The target was a SET domain-containing protein-lysine N-methyltransferase from Omnitrophica bacterium: MKKYPHLEVRVSDIHHRGVFAARDIKKGERIIEYTGRKLTAAQAERSDSDYLFQLNSRTFIDGKNTARYINHSCDENAIIKIERGHIWIDALRDIKKGEEIVYSYSYDLEESKDYPCACGTKKCVGYILDEVYWPVLKKLQEKQRQFPKPVLA

The starting design was a 63-residue minibinder: RIRVSNRFLFDLTREEVYNIIYKDIYKYLADDDDDVDEEETEELTEIVLERYLEKLYRYYFPR

The site had three parts. A short binder strand paired with the target strand spanning Leu52 to Asn56. The binder's two helices rested on a helical surface that included target Leu109, Lys113, Val132 and Leu140, and its C-terminal end lay against target Ile82. Every structure and effect on binding described here was predicted computationally, and none was measured. Below, substituted residues are the binder's, and their contact partners are the target's.

Round 1 took the starting design as the reference and tested Lys27→Arg/Phe61→Leu/Pro62→Arg. Lys27 had touched Glu110, Phe61 had made backbone hydrogen bonds with Ile82 and Arg84, and Pro62 had grazed that pair. The modelled interaction was essentially unchanged, and the reference stayed. Arg27 still met Glu110, while positions 61 and 62 had no lasting partners, suggesting that this tail contributed little.

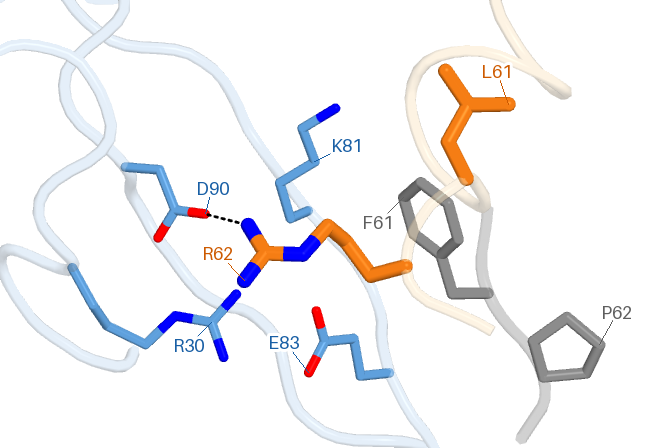
Phe61→Leu/Pro62→Arg near target Lys81 and Glu83, with the old binder overlaid on the new pose, old side chains gray, new ones orange and target residues blue. Throughout, dashed lines are the polar contacts of just the one model drawn; some don't hold up in repeat predictions, and the text doesn't count them.

Round 2 introduced Arg7→Lys/Leu12→Ile/Asp24→Glu. Arg7 had hydrogen-bonded to Gln54 and formed a salt bridge with Glu111, Leu12 had touched Ser57, and Asp24 had bonded to Tyr133 and the Leu109 and Glu110 backbone. The set was predicted to destabilize the complex and was dropped. Glu24 preserved those bonds, but Ile12 left Ser57 and Lys7 lost both interactions, perhaps for want of arginine's broad guanidinium group.

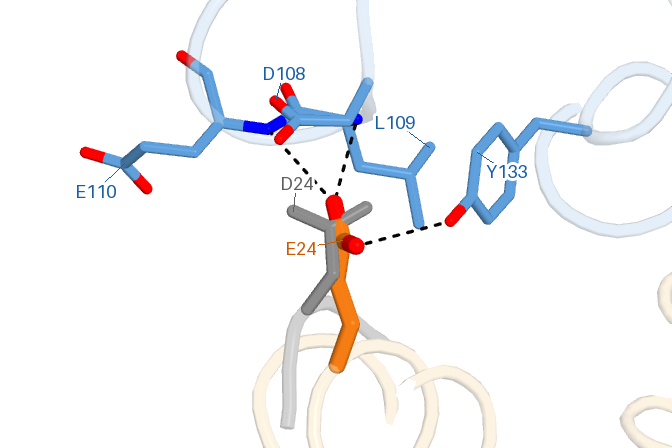
Asp24→Glu beside target Asp108, Leu109, Glu110 and Tyr133.

Round 3 tried Arg3→Lys/Asp11→Glu/Asp24→Ile. Arg3 had brushed Leu52 and Glu111, Asp11 had hydrogen-bonded to both the side chain and backbone of Ser57, and Asp24 had made the bonds just described. The modelled interaction weakened. In a shifted pose, Lys3 paired with the Leu52 and Ser106 backbone, but Glu11 kept only the side-chain bond and Ile24 made none. The lost aspartate bonds may have outweighed the gain.

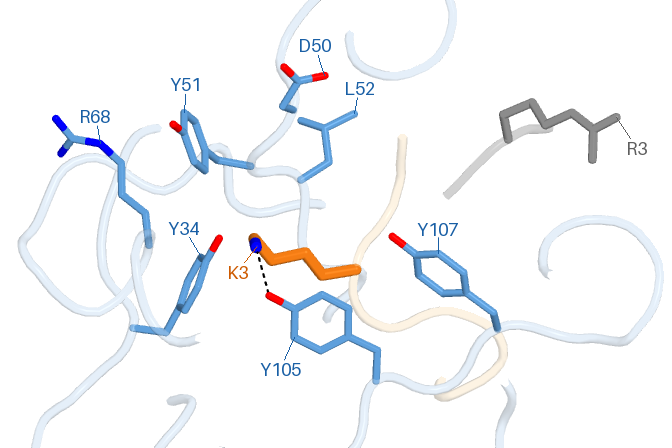
Arg3→Lys near target Tyr34, Tyr51, Leu52 and Tyr105, with the old binder overlaid on the new pose.

In round 4, Asp11→Lys/Asp32→Ser/Phe61→Glu replaced residues that had respectively held Ser57, grazed Lys149 and paired with Ile82 and Arg84. The complex was predicted to be less stable. The pose moved, Lys11 lost its hold, and Ser32 and Glu61 made only glancing contacts. Lysine cannot accept hydrogen bonds as aspartate does, which plausibly contributed.

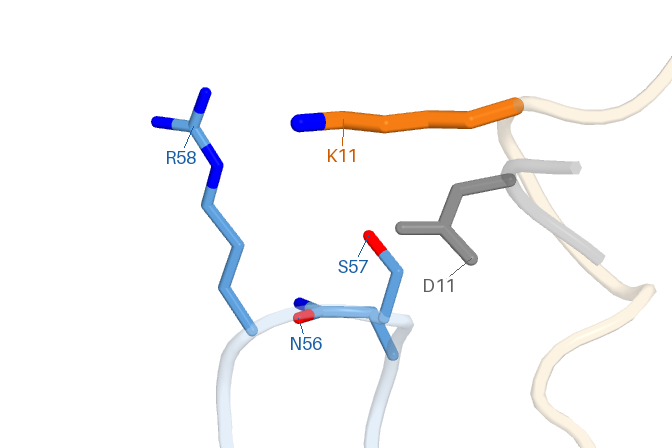
Asp11→Lys beside target Asn56, Ser57 and Arg58.

Round 5 examined Ile2→Ser/Ser5→Ala/Phe61→Tyr. Ile2 had rested against Ala41, Ala44, Glu45 and Phe60, Ser5 had bonded to Leu52, and Phe61 had lain along Ile82 to Arg84. Predicted stability stayed about level, so the reference was retained. Ser2 bonded to Tyr107, Ala5 paired with the Leu52 and Ser106 backbone, and Tyr61 disengaged. Gains and losses may have cancelled.

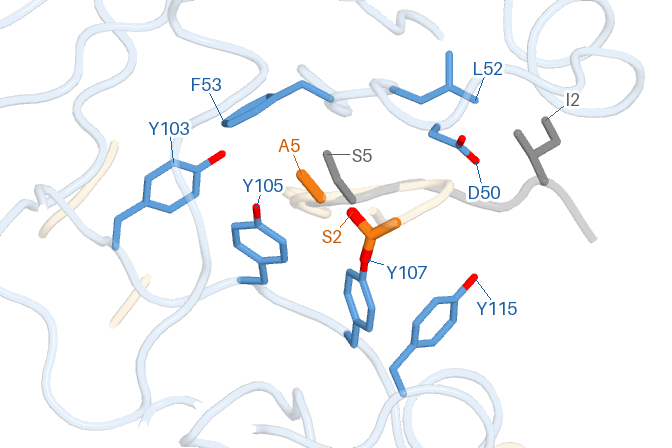
Ile2→Ser/Ser5→Ala near target Leu52, Tyr105 and Tyr107.

Round 6 brought Arg3→Pro/Asn6→Gln/Phe8→Leu. Arg3 had skimmed Leu52 and Glu111, Asn6 had touched Phe53 and bonded to Tyr103, and Phe8 had sat against Phe53, Ile80 and Ile82. The modelled interaction grew stronger, and this design became the reference. Gln6 reached Ile80 and hydrogen-bonded to Ser106 and the Ser104 backbone, Leu8 settled among Phe53, Leu55 and Ile82, and Pro3 remained peripheral. Strand pairing survived, so the longer amide and smaller hydrophobe may have fitted better, though neither was tested alone.

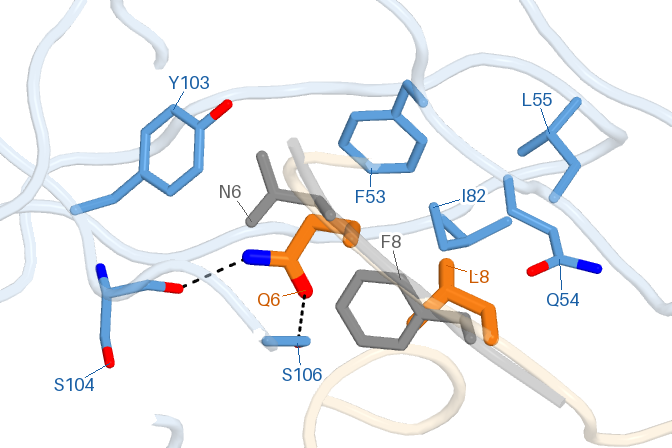
Asn6→Gln/Phe8→Leu among target Phe53, Leu55, Ile82, Ser104 and Ser106.

Round 7 tested Leu8→Phe/Asp11→Gly, where Leu8 had occupied that hydrophobic patch and Asp11 had gripped Ser57. The pair was predicted to destabilize the complex. Phe8 kept Ile82 but lost Phe53, Leu55 and the backbone pairing with Asn56, while Gly11 held nothing. Either an awkward ring or the missing carboxylate could have been responsible.

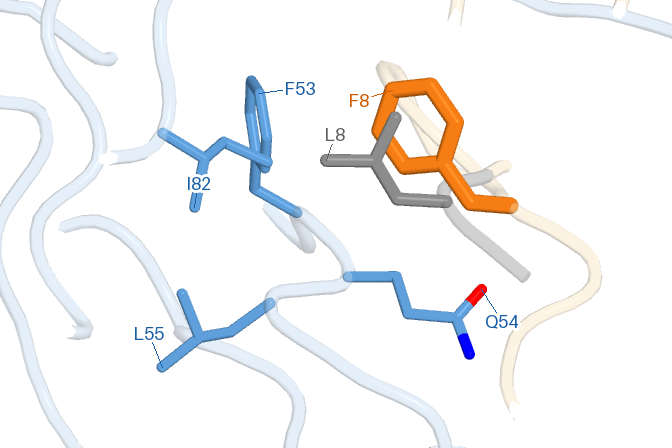
Leu8→Phe against target Phe53, Gln54, Leu55 and Ile82.

Round 8 applied Arg51→Tyr/Tyr59→Lys/Tyr60→Glu. Arg51 had hydrogen-bonded to the Glu131 and Val132 backbone, Tyr59 had covered Ile79 and Ile80 while pairing with Ile82, and Tyr60 had touched Ile82. A weaker modelled interaction resulted. The pose shifted, the tyrosine at binder position 51 kept the packing without the bonds, and Lys59 and Glu60 detached. Charged side chains probably suited the isoleucine surface poorly.

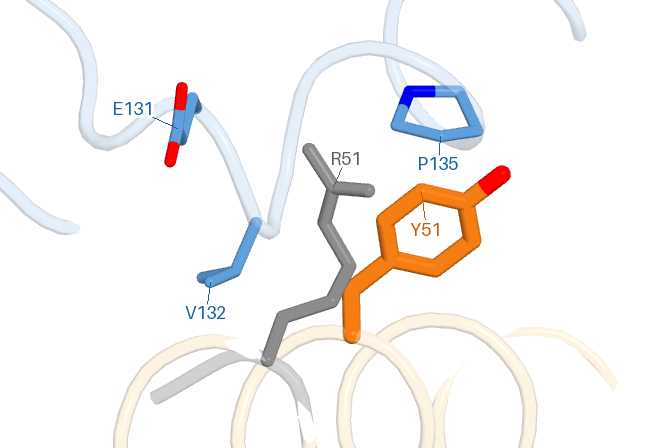
Arg51→Tyr beside target Glu131, Val132 and Pro135.

Round 9 introduced Ser5→Lys/Asp32→Val. Ser5 had bonded to Leu52, Tyr103 and Ser106, whereas Asp32 had lacked a steady partner. The substitutions were predicted to stabilize the complex and entered the reference. Lys5 retained the backbone pairing, lay against Tyr51 and Tyr105 and hydrogen-bonded to the latter. Val32 merely grazed Arg145, so lysine's long chain lying along aromatic rings seemed the likelier explanation.

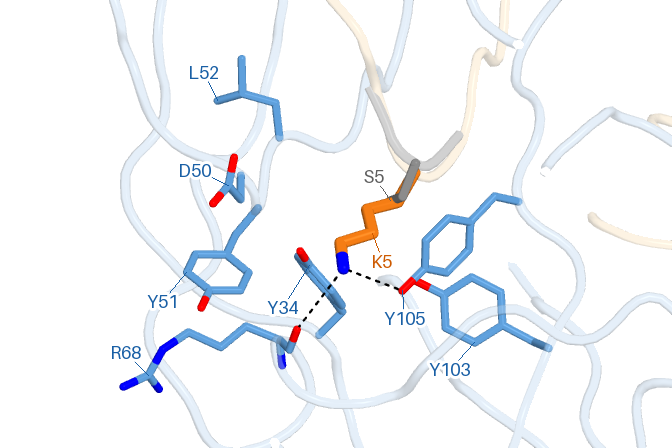
Ser5→Lys among target Tyr51, Leu52, Tyr103 and Tyr105.

Round 10 tried Arg1→Gln/Phe61→Lys/Arg63→Gln. Arg1 had been free, Phe61 had by now only brushed Lys81, and Arg63 had bonded to the Gly28 backbone. The modelled interaction held about steady, and the reference stood. Gln1 stayed free and the other two made faint contacts around Ile82 to Arg84, consistent with tolerant chain ends.

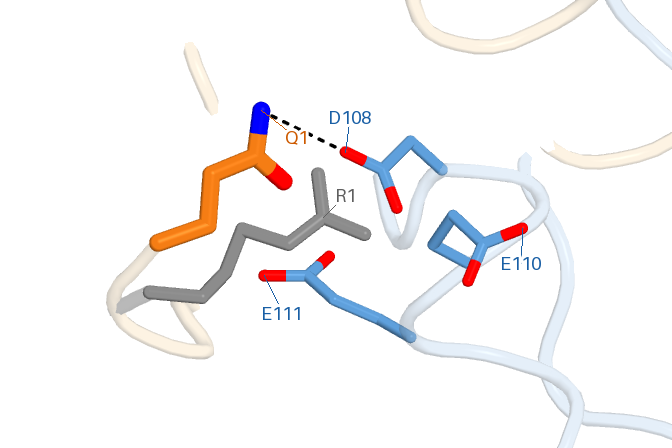
Arg1→Gln with target Asp108, Glu110 and Glu111.

Round 11 combined Tyr28→Glu/Tyr60→Val/Arg63→Gln. Tyr28 had contacted Leu109, Lys113, Leu137, Leu140 and Phe147, Tyr60 had touched Ile82, and Arg63 had bonded to Gly28. The modelled interaction strengthened, giving a new reference. Glu28 kept Leu109 and Leu140 and formed a salt bridge with Lys113, despite lying near Glu110. Val60 and Gln63 hardly engaged, while binder Lys5 and Arg7 gained bonds to the Asp50 and Ser106 backbone, respectively. The salt bridge or these distant adjustments may have supplied the gain.

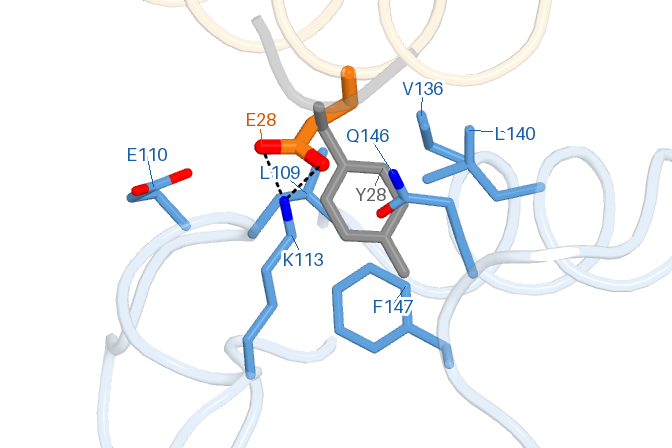
Tyr28→Glu near target Leu109, Glu110, Lys113 and Leu140.

Round 12 tested Leu8→Met/Glu28→Gln/Asp31→Lys. Leu8 had touched Phe53, Leu55 and Ile82, and both acids had paired with Lys113. Predicted stability fell. Met8 kept only Leu55 of the three, and Gln28 and Lys31 engaged Glu110, leaving Lys31 close to the like-charged Lys113. Reduced packing and the lost Lys113 bridges were both plausible causes.

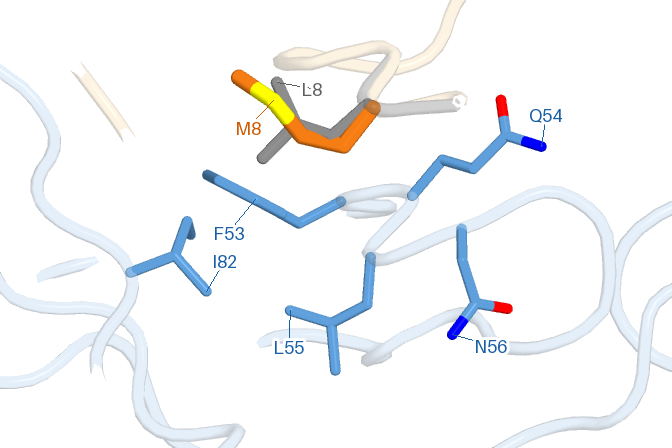
Leu8→Met beside target Phe53, Leu55 and Ile82.

Round 13 examined Leu12→Phe/Glu28→Lys/Arg51→Phe. Leu12 had grazed Ser57, Glu28 had paired with Lys113, and Arg51 had bonded to the Glu131 and Val132 backbone. The set was predicted to destabilize the complex greatly. Phe12 rested on Ser57, Lys28 bridged to Glu110 but sat near Lys113, and Phe51 packed without hydrogen bonding. Binder Leu8 also lost its Asn56 pairing. Charge repulsion and missing bonds probably compounded each other.

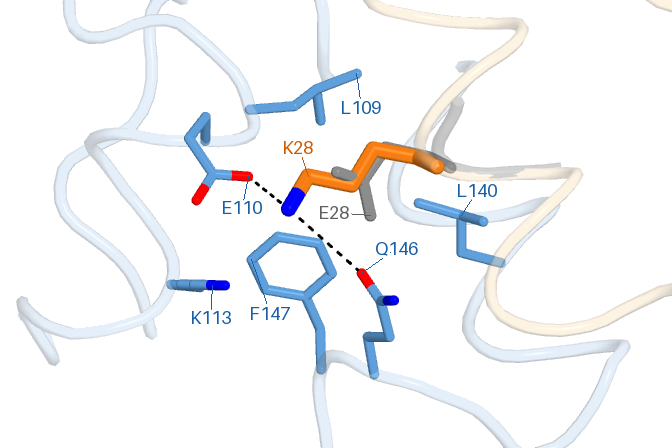
Glu28→Lys near target Leu109, Glu110, Lys113 and Leu140.

Round 14 applied Phe10→Met/Glu40→Phe/Arg58→Glu. Phe10 had skimmed Leu55 and Ile82, Glu40 had bridged to Lys139 and Lys143, and Arg58 had contacted Ile79 and Lys81. The modelled interaction became weaker. Met10 stayed marginal and Glu58 preserved its predecessor's contacts, but Phe40 scarcely met the lysines, pointing to the lost salt bridges as a likely cost.

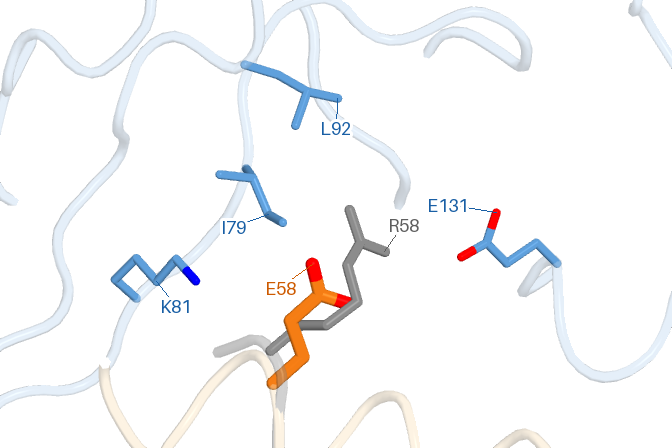
Arg58→Glu beside target Ile79 and Lys81.

Round 15 brought Gln6→Asn/Asp33→Asn/Val48→Ala. Gln6 had reached Ile80, Tyr103, Ser104 and Ser106, Asp33 had paired with Lys143, and Val48 had rested on Val132 and Tyr133. These substitutions were predicted to destabilize the complex. Asn6 lost those partners while keeping its strand pairing, Asn33 let go, and Ala48 made only light contact. Shorter reach and lost charge may each have mattered.

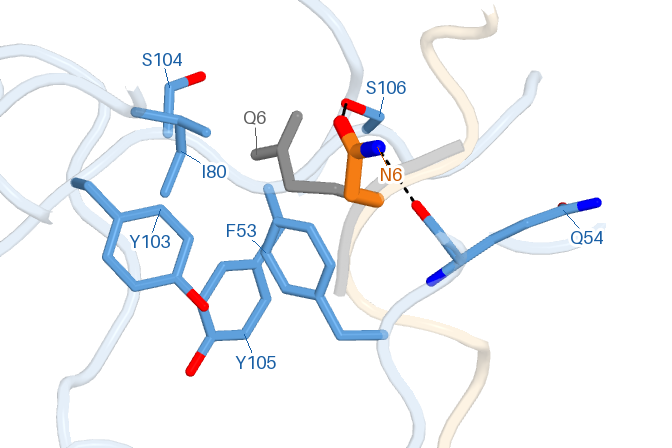
Gln6→Asn among target Phe53, Ile80, Tyr103, Ser104 and Ser106.

Round 16 tried Leu9→Phe/Phe10→Tyr/Val32→Ala. Leu9 had touched Ser57, Phe10 had grazed Leu55 and Ile82, and Val32 had come to rest on Lys143 and Gln146. The modelled interaction lost strength. Phe9 moved to Gln54, Tyr10 bonded to Asn56, and Ala32 lost Lys143 but made a backbone bond to Arg145. These exchanges did not clearly explain the result.

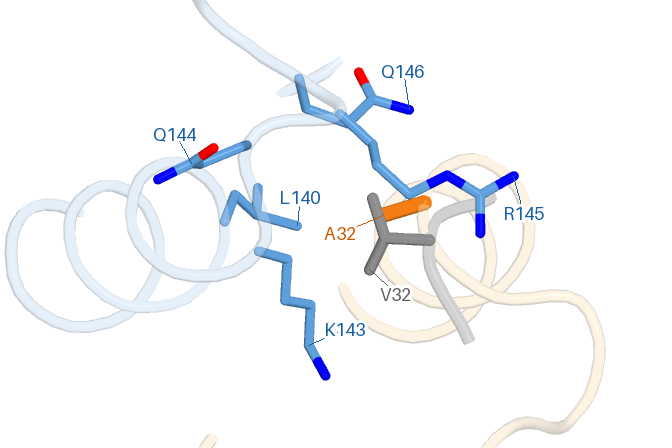
Val32→Ala near target Lys143, Arg145 and Gln146.

Round 17 tested Leu8→Ala/Glu40→Gln/Tyr59→Val. Leu8 had filled the patch at Phe53, Glu40 had bridged to Lys139 and Lys143, and Tyr59 had covered Ile79 and Ile80. The complex was predicted to be far less stable. Ala8 lost Phe53, Ile82 and the Asn56 pairing, Gln40 made only a hydrogen bond to Lys143, and Val59 traded packing against Ile79 for Ile82. An underfilled patch and the neutralized charge probably acted together.

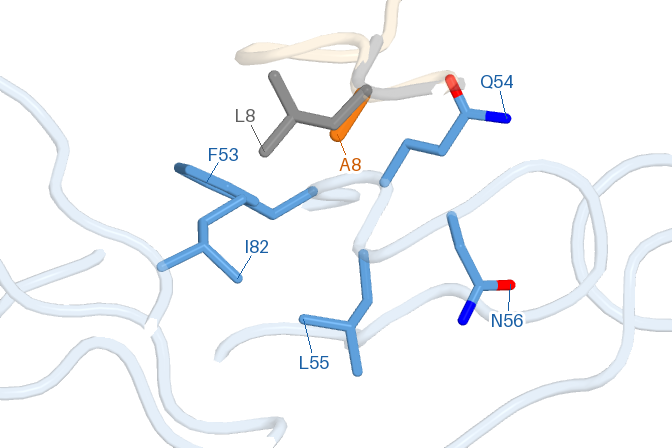
Leu8→Ala beside target Phe53, Leu55, Asn56 and Ile82.

The best design was the round 11 reference, predicted to form a much more stable complex than the start. It carried Arg3→Pro/Ser5→Lys/Asn6→Gln/Phe8→Leu/Tyr28→Glu/Asp32→Val/Tyr60→Val/Arg63→Gln, giving: RIPVKQRLLFDLTREEVYNIIYKDIYKELADVDDDVDEEETEELTEIVLERYLEKLYRYVFPQ

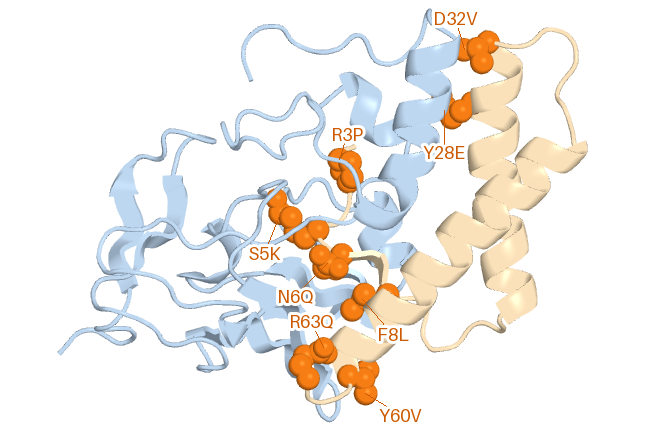
The whole final complex, with the target pale blue, the binder pale orange and side chains that differ from the start as orange spheres.

Because substitutions always came in groups, preferences at single positions remained inferences. The predictions favored a binder segment paired with target Leu52 to Asn56, carrying lysine at position 5 against the target tyrosines, glutamine at 6 to reach Ser104 and Ser106, arginine at 7 for Glu111, leucine at 8 for the hydrophobic patch and aspartate at 11 for Ser57. On the helices, they favored acids at 28, 31 and 40 facing target lysines, a hydrogen-bond acceptor at 24, arginine at 51 to bond with the target backbone, and hydrophobic bulk at 48 and 59. They disfavored designs that replaced binder Leu8, Asp11 or Arg51, neutralized or reversed the lysine-facing acids, or put charges at 59 and 60. Binder positions 1 and 61 to 63 appeared comparatively free to vary.